# Designing an antibody Fv against a RelE/ParE family toxin

The target is a type II toxin-antitoxin system RelE/ParE family toxin from Bacteroidota: MKRLLLTERALDDIQDIYEYSATQWGDKVASDYIQGFEDCFSLLQSNEGLLKINRKISSRFIAYPIQKHILICDIIDDAICILTVRHASMDLMERLRKLEPTLDEEAKALFKRI

The starting Fv, its heavy (H:) and light (L:) chains each numbered sequentially: VH: QVQLQESGPGLVKPSETLSLTCAVSGYSVILFMDWGWIRQPPGKGLEWIGSIDDKGSTKYNPSLKSRVTISVDTSKNQFSLKLSSVTAADTAVYYCAGKYYVLTGFKNWGQGTLVTVSS VL: QSVLTQPPSVSAAPGQKVTISCSGSSSISDKDGFSWYQQLPGTAPKRLIYDDNLRSSGIPDRFSGSKSGTSATLGITGLQTGDEADYYCGTVDSSGNAVFGGGTKLEIK

A model of the two together, with the target as the first chain:
């Protein structure tokens, strides 16, 4: 299995998704939705080829759709790095382009510890 | 926002069991987080008591492990600490805290509750 | 005794720079990350740095962290009177148990 790492940005995004979902539909629905991300992370660790099917949506990063969101990922050596979790929307590419330098720095900092 | 709040008796008699609960709001107690108890005797430093992960697995400070139990109540979205056979040396401010299981360091902290062990 | 050793205190003037060391014993893995916490009087600890050198959200860049082997350093530049606090390092030992340093009191003169 591949090692899977999450940036604090990605984890904070998941927490924000939980808070929004819980406000709209209650804690049970929110918990089930976020469990879907945890299940997805386990699947990707065992099947990294699923990331290779999805084409880059920026110059560097991989997008993997899950439920109503998209995981923005990188593969660094033998690790899958989840950089951010974004709602799927029409302006996603423009927003990611603005974040790309920051995401790259966060990925490099996290990987440097390995 | 994830918020943590300690609750429990502020006074415990020697030899009895100290029992505290941490209520977690704004996030699920079983998702991506390790939950810990840290204490601080008055005027002293931080001492980790133990942690429980999102799968229910526990780790305890070896110096305390024979007296410590940490558990999760998913129906109430809470986790708890029991410390048995207390003495005056167990007088401290007790914090509950959470960390993302893949990152270092406790990110979310309760405000702390003072527990005094006295007759 | 303590697996993480910090100086008991450091002092500096407003606007200056200070470093706080955290020296790990042989039981500390060089693979595990260090965290740093600020504790203002009467408050809970606040995480400043995680994974050796990453700042928590909202922490200004005048706070920095670094690691060398089993030792870590917190740097604070542009010192302000509000930085007067106790500072703790933290990590995990070789058994996966969390550990904290003894704390360092920062005094702003």
């Amino acid at each position: 299995m591949k090692r899977l790492l999450l940036t604090e940005r990605a984890l904070d995004d998941i927490q924000d998704i939980y808070e929004y979902s819980a406000t709209q539909w209650g804690d049970k629905v929110a918990s089930d939705y976020i469990q879907g991300f945890e299940d997805c992370f386990s699947l990707l660790q065992s099947n990294e080829g699923l990331l290779k099917i999805n084409r880059k949506i920026s110059s560097r990063f991989i997008a993997y759709p899950i439920q109503k969101h998209i995981l923005i990922c990188d593969i660094i050596d033998d690790a899958i790095c989840i950089l951010t979790v974004r709602h799927a929307s029409m302006d996603l590419m423009e927003r990611l382009r603005k974040l790309e330098p920051t995401l790259d720095e966060e990925a490099k900092a996290l990987f440097k510890r390995i | 926002q994830v918020q943590l709040q300690e609750s429990g008796p502020g006074l415990v008699k020697p030899s009895e069991t100290l029992s505290l609960t941490c209520a977690v709001s704004g996030y699920s107690v079983i998702l991506f987080m390790d939950w810990g108890w840290i204490r601080q005797p008055p005027g002293k430093g931080l001492e980790w008591i133990g942690s429980i992960d999102d799968k229910g697995s526990t780790k305890y400070n070896p110096s305390l492990k024979s007296r410590v139990t940490i558990s999760v109540d998913t129906s109430k979205n809470q986790f708890s600490l029991k410390l048995s056979s207390v003495t005056a040396a167990d007088t401290a401010v007790y914090y509950c805290a959470g960390k993302y299981y893949v990152l270092t360091g406790f990110k979310n902290w309760g405000q702390g509750t003072l527990v005094t062990v006295s007759s | 005794q303590s697996v993480l050793t910090q100086p008991p205190s450091v002092s500096a003037a407003p606007g200056q720079k200070v470093t706080i060391s955290c020296s790990g014993s042989s039981s500390i893995s060089d693979k595990d990350g260090f965290s740093w916490y600020q504790q203002l009087p009467g408050t809970a600890p606040k995480r400043l740095i995680y994974d050796d050198n990453l700042r928590s959200s909202g922490i200004p860049d005048r706070f920095s962290g670094s690691k060398s082997g089993t030792s870590a350093t917190l740097g604070i530049t542009g010192l302000q009177t509000g930085d007067e606090a106790d500072y703790y390092c933290g990590t995990v030992d070789s058994s996966g148990n969390a550990v904290f340093g003894g704390g360092t009191k920062l005094e702003i003169k």

All structures and binding effects here are model predictions, and experiments might show otherwise.

## The rim near Ile34 and Arg113

Can the H:L31W + H:Y100F + L:D32Q + L:S56K variant out-bind its parent, the starting design?

Prediction: No, it ties, so the parent stays. H:Trp31 trades the target's Tyr18 for Gln35 and Glu38. H:Phe100 lacks tyrosine's hydrogen bonds to Asp12 and Gln15, while L:Lys56 gains a salt bridge to Asp12 and L:Gln32 grazes Arg113. Gains and losses may cancel.

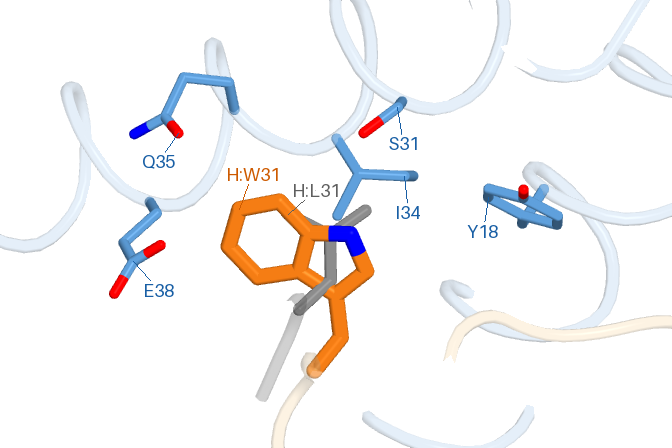
H:L31W near Tyr18, Ile34, Gln35 and Glu38, with the old side chain gray, the new one orange and target residues blue. The close-ups each come from a single predicted structure, whose polar contacts are dashed; the text follows the consensus of the predictions, so the two can differ.

Any binding penalty from L:Y50K + L:D52T?

Prediction: Yes, a penalty, and the variant has no reliable docked structure. In the parent, framework residue L:Tyr50 lies against Glu8, and L:Asp52 in CDR-L2 pairs with Arg113. Losing either the ring or the negative charge could be responsible.

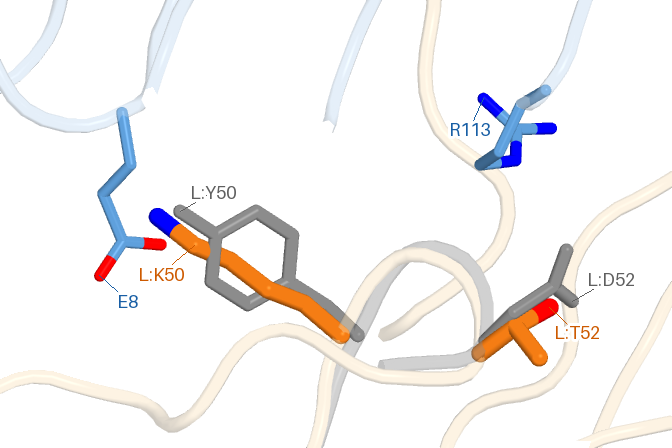
L:Y50K + L:D52T laid onto the parent's pose, beside Glu8 and Arg113.

Does H:V102G + L:G33L improve complementarity with the target?

Prediction: Yes, binding improves greatly, and this becomes the parent. In CDR-H3, H:Val102 rested on Leu6, whereas H:Gly102 forms a backbone hydrogen bond to Arg113. L:Leu33 in CDR-L1 presses against that same arginine, which glycine only brushed. Flexibility in one loop and bulk in the other may jointly accommodate it.

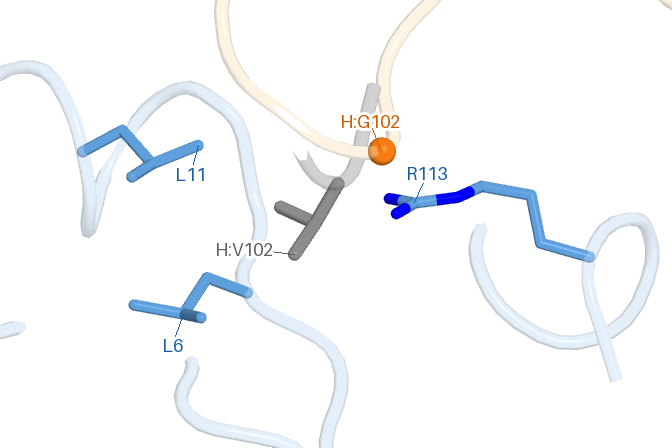
H:V102G with Leu6, Leu11 and Arg113.

## The helical face around Leu11

Can H:G26D + H:Y100F + H:G102L + L:D52R out-bind this parent?

Prediction: No, it falls far short, with no dependable pose. Leucine may crowd the spot where H:Gly102 meets Arg113, and H:Phe100 lacks the hydrogen-bonding hydroxyl. H:Asp26 and L:Arg52 could also bring like charges near Glu19 and Lys112, respectively.

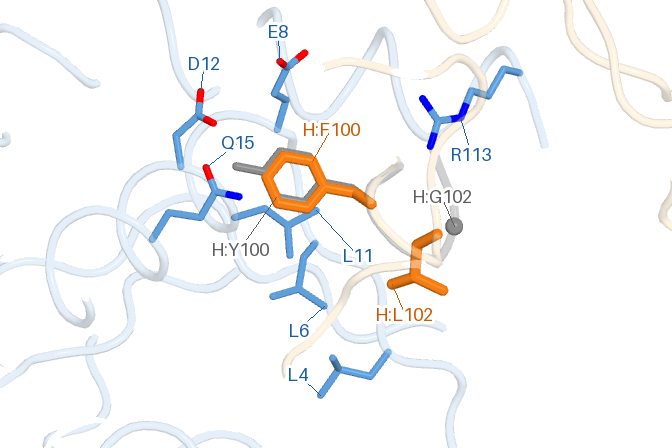
H:Y100F + H:G102L with Leu6, Leu11, Asp12, Gln15 and Arg113.

Is there a binding penalty from H:L31A + H:Y100T?

Prediction: Yes, a large one. H:Tyr100 spans Glu8, Leu11, Asp12 and Gln15, but threonine reaches only Leu11. In CDR-H1, H:Leu31 covered Tyr18 and Ile34, while alanine merely skims Ile34 and Glu38. Both smaller side chains probably leave the helical surface poorly covered.

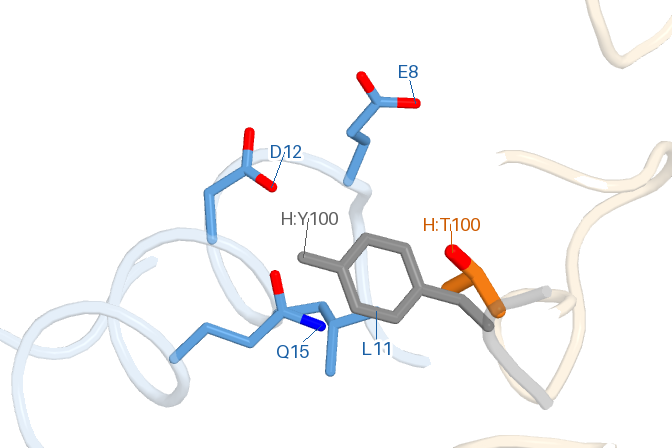
H:Y100T with Glu8, Leu11, Asp12 and Gln15.

Does H:F32W + H:Y100F + H:N108L + L:D51Y make a better fit?

Prediction: No, binding worsens sharply, and the Fv cannot be placed with confidence. H:Phe32 sits among Leu11, Ile14, Ile34, Glu38 and Phe41, a largely hydrophobic pocket that tryptophan may overfill. The other substitutions alter contacts with Asp12, Gln15 and Lys112, so the cause is uncertain.

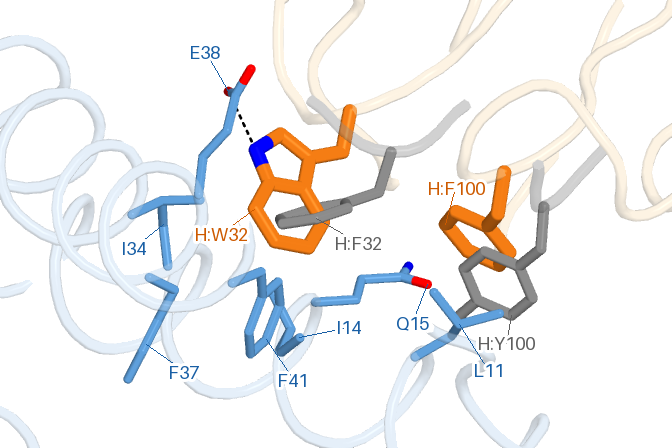
H:F32W + H:Y100F with Leu11, Ile14, Gln15, Ile34 and Phe41.

Can H:L31F alone out-bind the parent?

Prediction: Yes, it can, and it is carried forward. The ring keeps leucine's contact with Ile34 and exchanges Tyr18 for the target's Ser31 and Gln35. A broad, flat side chain seems to suit this stretch of helix.

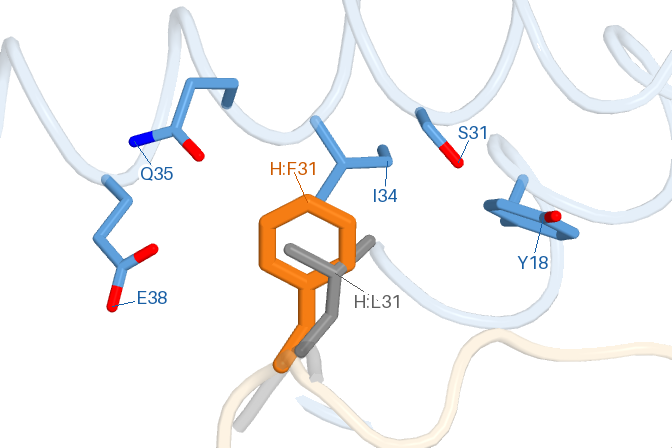
H:L31F with Tyr18, Ser31, Ile34 and Gln35.

## The light-chain loops and heavy-chain aromatics

Any binding penalty from L:V92E + L:S94N?

Prediction: None, and no bonus either, so the parent stays. Neither CDR-L3 position holds a lasting target contact before or after. Elsewhere, H:Lys55 gains a salt bridge to Glu38 and H:Leu103 leaves Arg113, with no net effect.

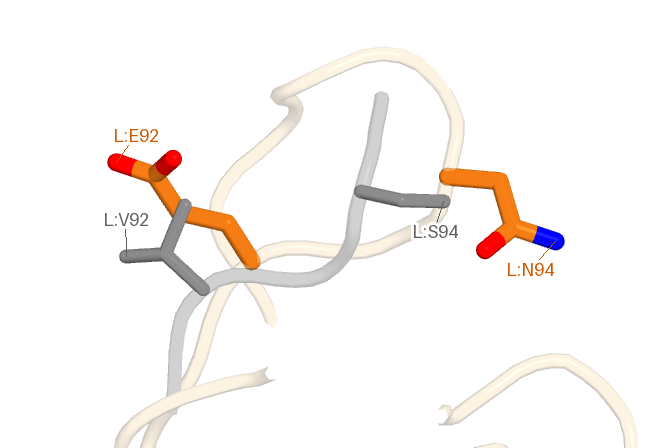
L:V92E + L:S94N, with no target residue close enough to draw.

Does H:Y27M + H:F32Y + L:D51N + L:D52T improve complementarity?

Prediction: No, binding is far worse, and the pose shifts. H:Met27 keeps Gln15 but loses Tyr18. H:Tyr32 gains Leu6 but gives up Ile14 and Phe41, perhaps because its hydroxyl suits the pocket poorly. Both light-chain positions lose touch with Lys112.

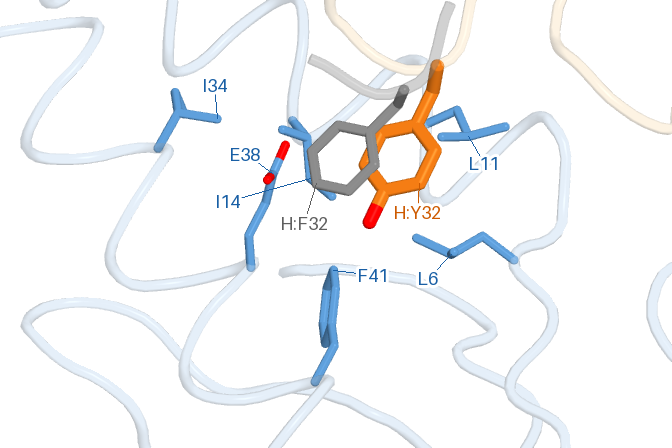
H:F32Y with Leu6, Leu11, Ile14, Glu38 and Phe41.

Can the H:Y27R + H:Y100N + L:N53S + L:S57I variant out-bind the parent?

Prediction: No, it falls well short and yields no trustworthy complex. It removes two rings that lie along the Glu8–Tyr18 helix, which may be the main cost. L:Asn53, which hydrogen-bonds to Lys112, is also shortened, while L:Ser57 had only slight contact with Glu8.

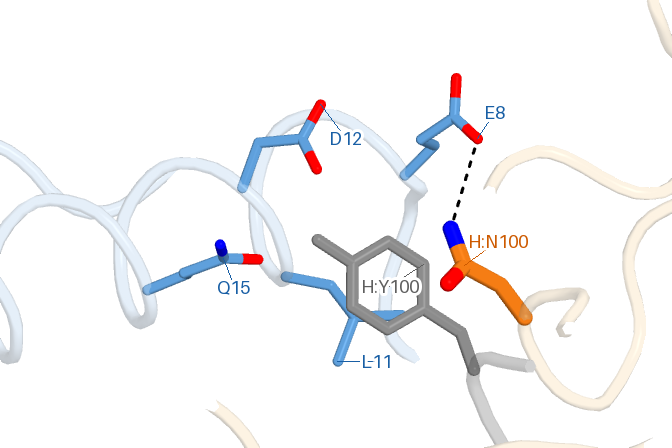
H:Y100N with Glu8, Leu11, Asp12 and Gln15.

Does H:Y100V carry a binding penalty?

Prediction: Yes, a heavy one, with no convincing pose. Valine is hydrophobic but short, and probably cannot cover the surface from Glu8 to Gln15. Phenylalanine was tolerated in the first variant, albeit with other substitutions, so the ring may matter more than the hydroxyl.

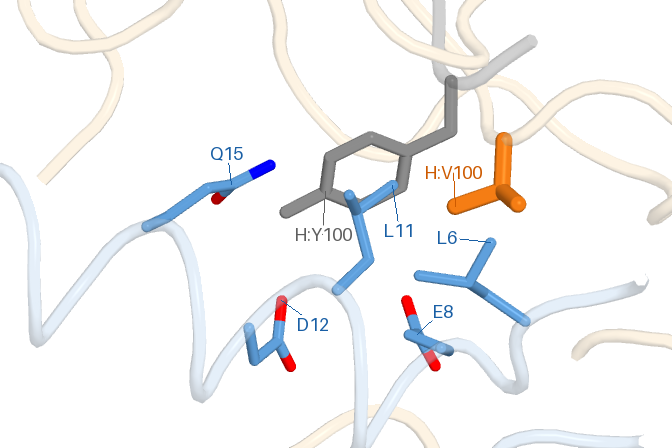
H:Y100V with Glu8, Leu11, Asp12 and Gln15.

Does H:F32M + H:G102P + L:N53H + L:S56D improve the fit?

Prediction: No, binding worsens greatly, and the Fv moves on the target. H:Met32 retains only Leu11 from the pocket, and H:Pro102 loses the hydrogen bond to Arg113. L:His53 bonds to Glu105 instead of Lys112, and L:Asp56 sits near the like charge of Glu8. New contacts from H:Tyr101 do not appear to compensate.

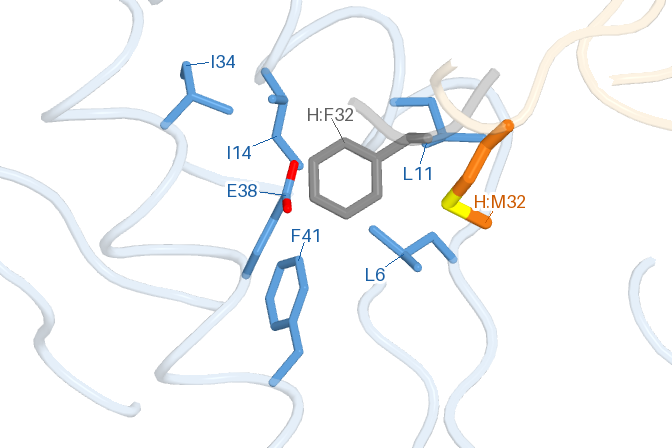
H:F32M with Leu11, Ile14, Glu38 and Phe41.

## CDR-H3 and the surface around Gln15

Can H:Y101I out-bind the parent?

Prediction: No, it ties and is not kept. The tyrosine has no persistent target contact, and isoleucine only grazes Leu11, which may explain the tolerance. The H:Lys55–Glu38 salt bridge appears again, without evident benefit.

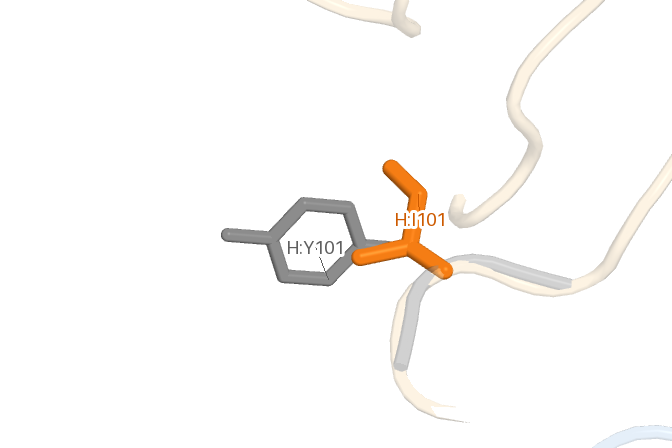
H:Y101I, with no target residue near enough to show.

Any binding penalty from H:V29I + H:M33Y + H:Y101I + H:T104S?

Prediction: None; it's a bonus, and this becomes the parent. H:Tyr33 hydrogen-bonds to Gln15, which methionine scarcely reached, although H:Tyr100 loses some packing on Asp12 and Gln15. H:Ile101 brushes Arg113, while H:Ile29 and H:Ser104, like their predecessors, stay clear of the target. No single substitution can be credited.

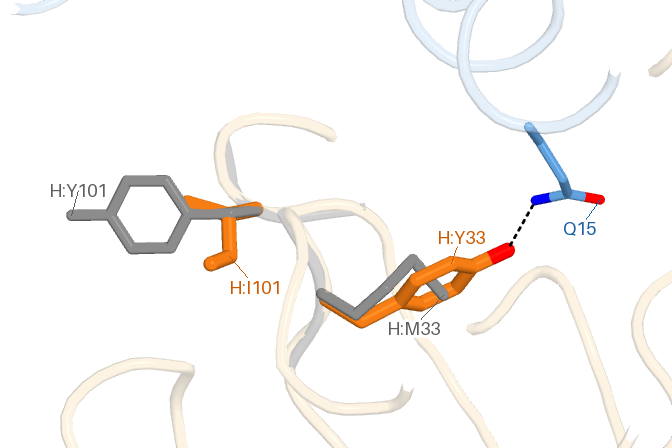
H:M33Y + H:Y101I with Gln15.

Does H:Y33F + H:I101A improve complementarity?

Prediction: No, binding is essentially unchanged, and the parent stays. H:Phe33 loses the hydrogen bond to Gln15, and H:Ala101 loses the light touch on Arg113. That hydrogen bond therefore seems dispensable, and the contacts leave the previous gain unexplained.

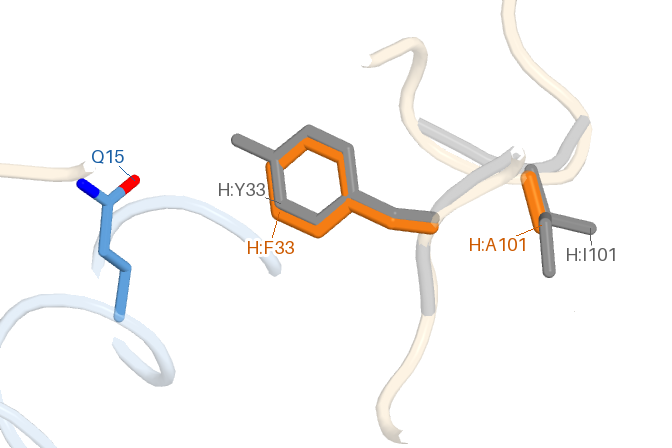
H:Y33F + H:I101A with Gln15.

## The whole interface

The best design carries H:V29I + H:L31F + H:M33Y + H:Y101I + H:V102G + H:T104S + L:G33L. It has a confidently modelled interface and is predicted to bind far better than the start.

Its sequence is: VH: QVQLQESGPGLVKPSETLSLTCAVSGYSIIFFYDWGWIRQPPGKGLEWIGSIDDKGSTKYNPSLKSRVTISVDTSKNQFSLKLSSVTAADTAVYYCAGKYIGLSGFKNWGQGTLVTVSS VL: QSVLTQPPSVSAAPGQKVTISCSGSSSISDKDLFSWYQQLPGTAPKRLIYDDNLRSSGIPDRFSGSKSGTSATLGITGLQTGDEADYYCGTVDSSGNAVFGGGTKLEIK

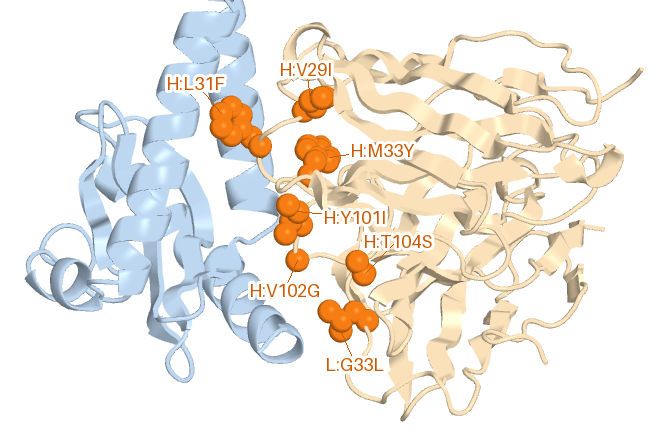
The final complex, target pale blue and binder pale orange, with side chains that differ from the start as orange spheres.

The predictions favor aromatic rings against the target's helices: H:Tyr100 over Glu8 and Leu11, H:Phe31 on Ser31, Ile34 and Gln35, and H:Phe32 among Leu11, Ile14 and Phe41. Single substitutions support the first two. The case for H:Phe32, and for H:Tyr27 on Gln15 and Tyr18, rests on combined changes.

Near Arg113, they favor glycine at H:102, introduced together with leucine at L:33. Polar contacts persist around the core: H:Lys107 with Asp12, L:Arg47 with Glu8, and L:Asp51 and L:Asn53 with Lys112. H:101 and the two tested CDR-L3 positions appear tolerant.

The predictions argue against small side chains at H:100 and, less directly, against replacing H:Phe32, putting leucine or proline at H:102, or placing like charges beside the target's charged residues.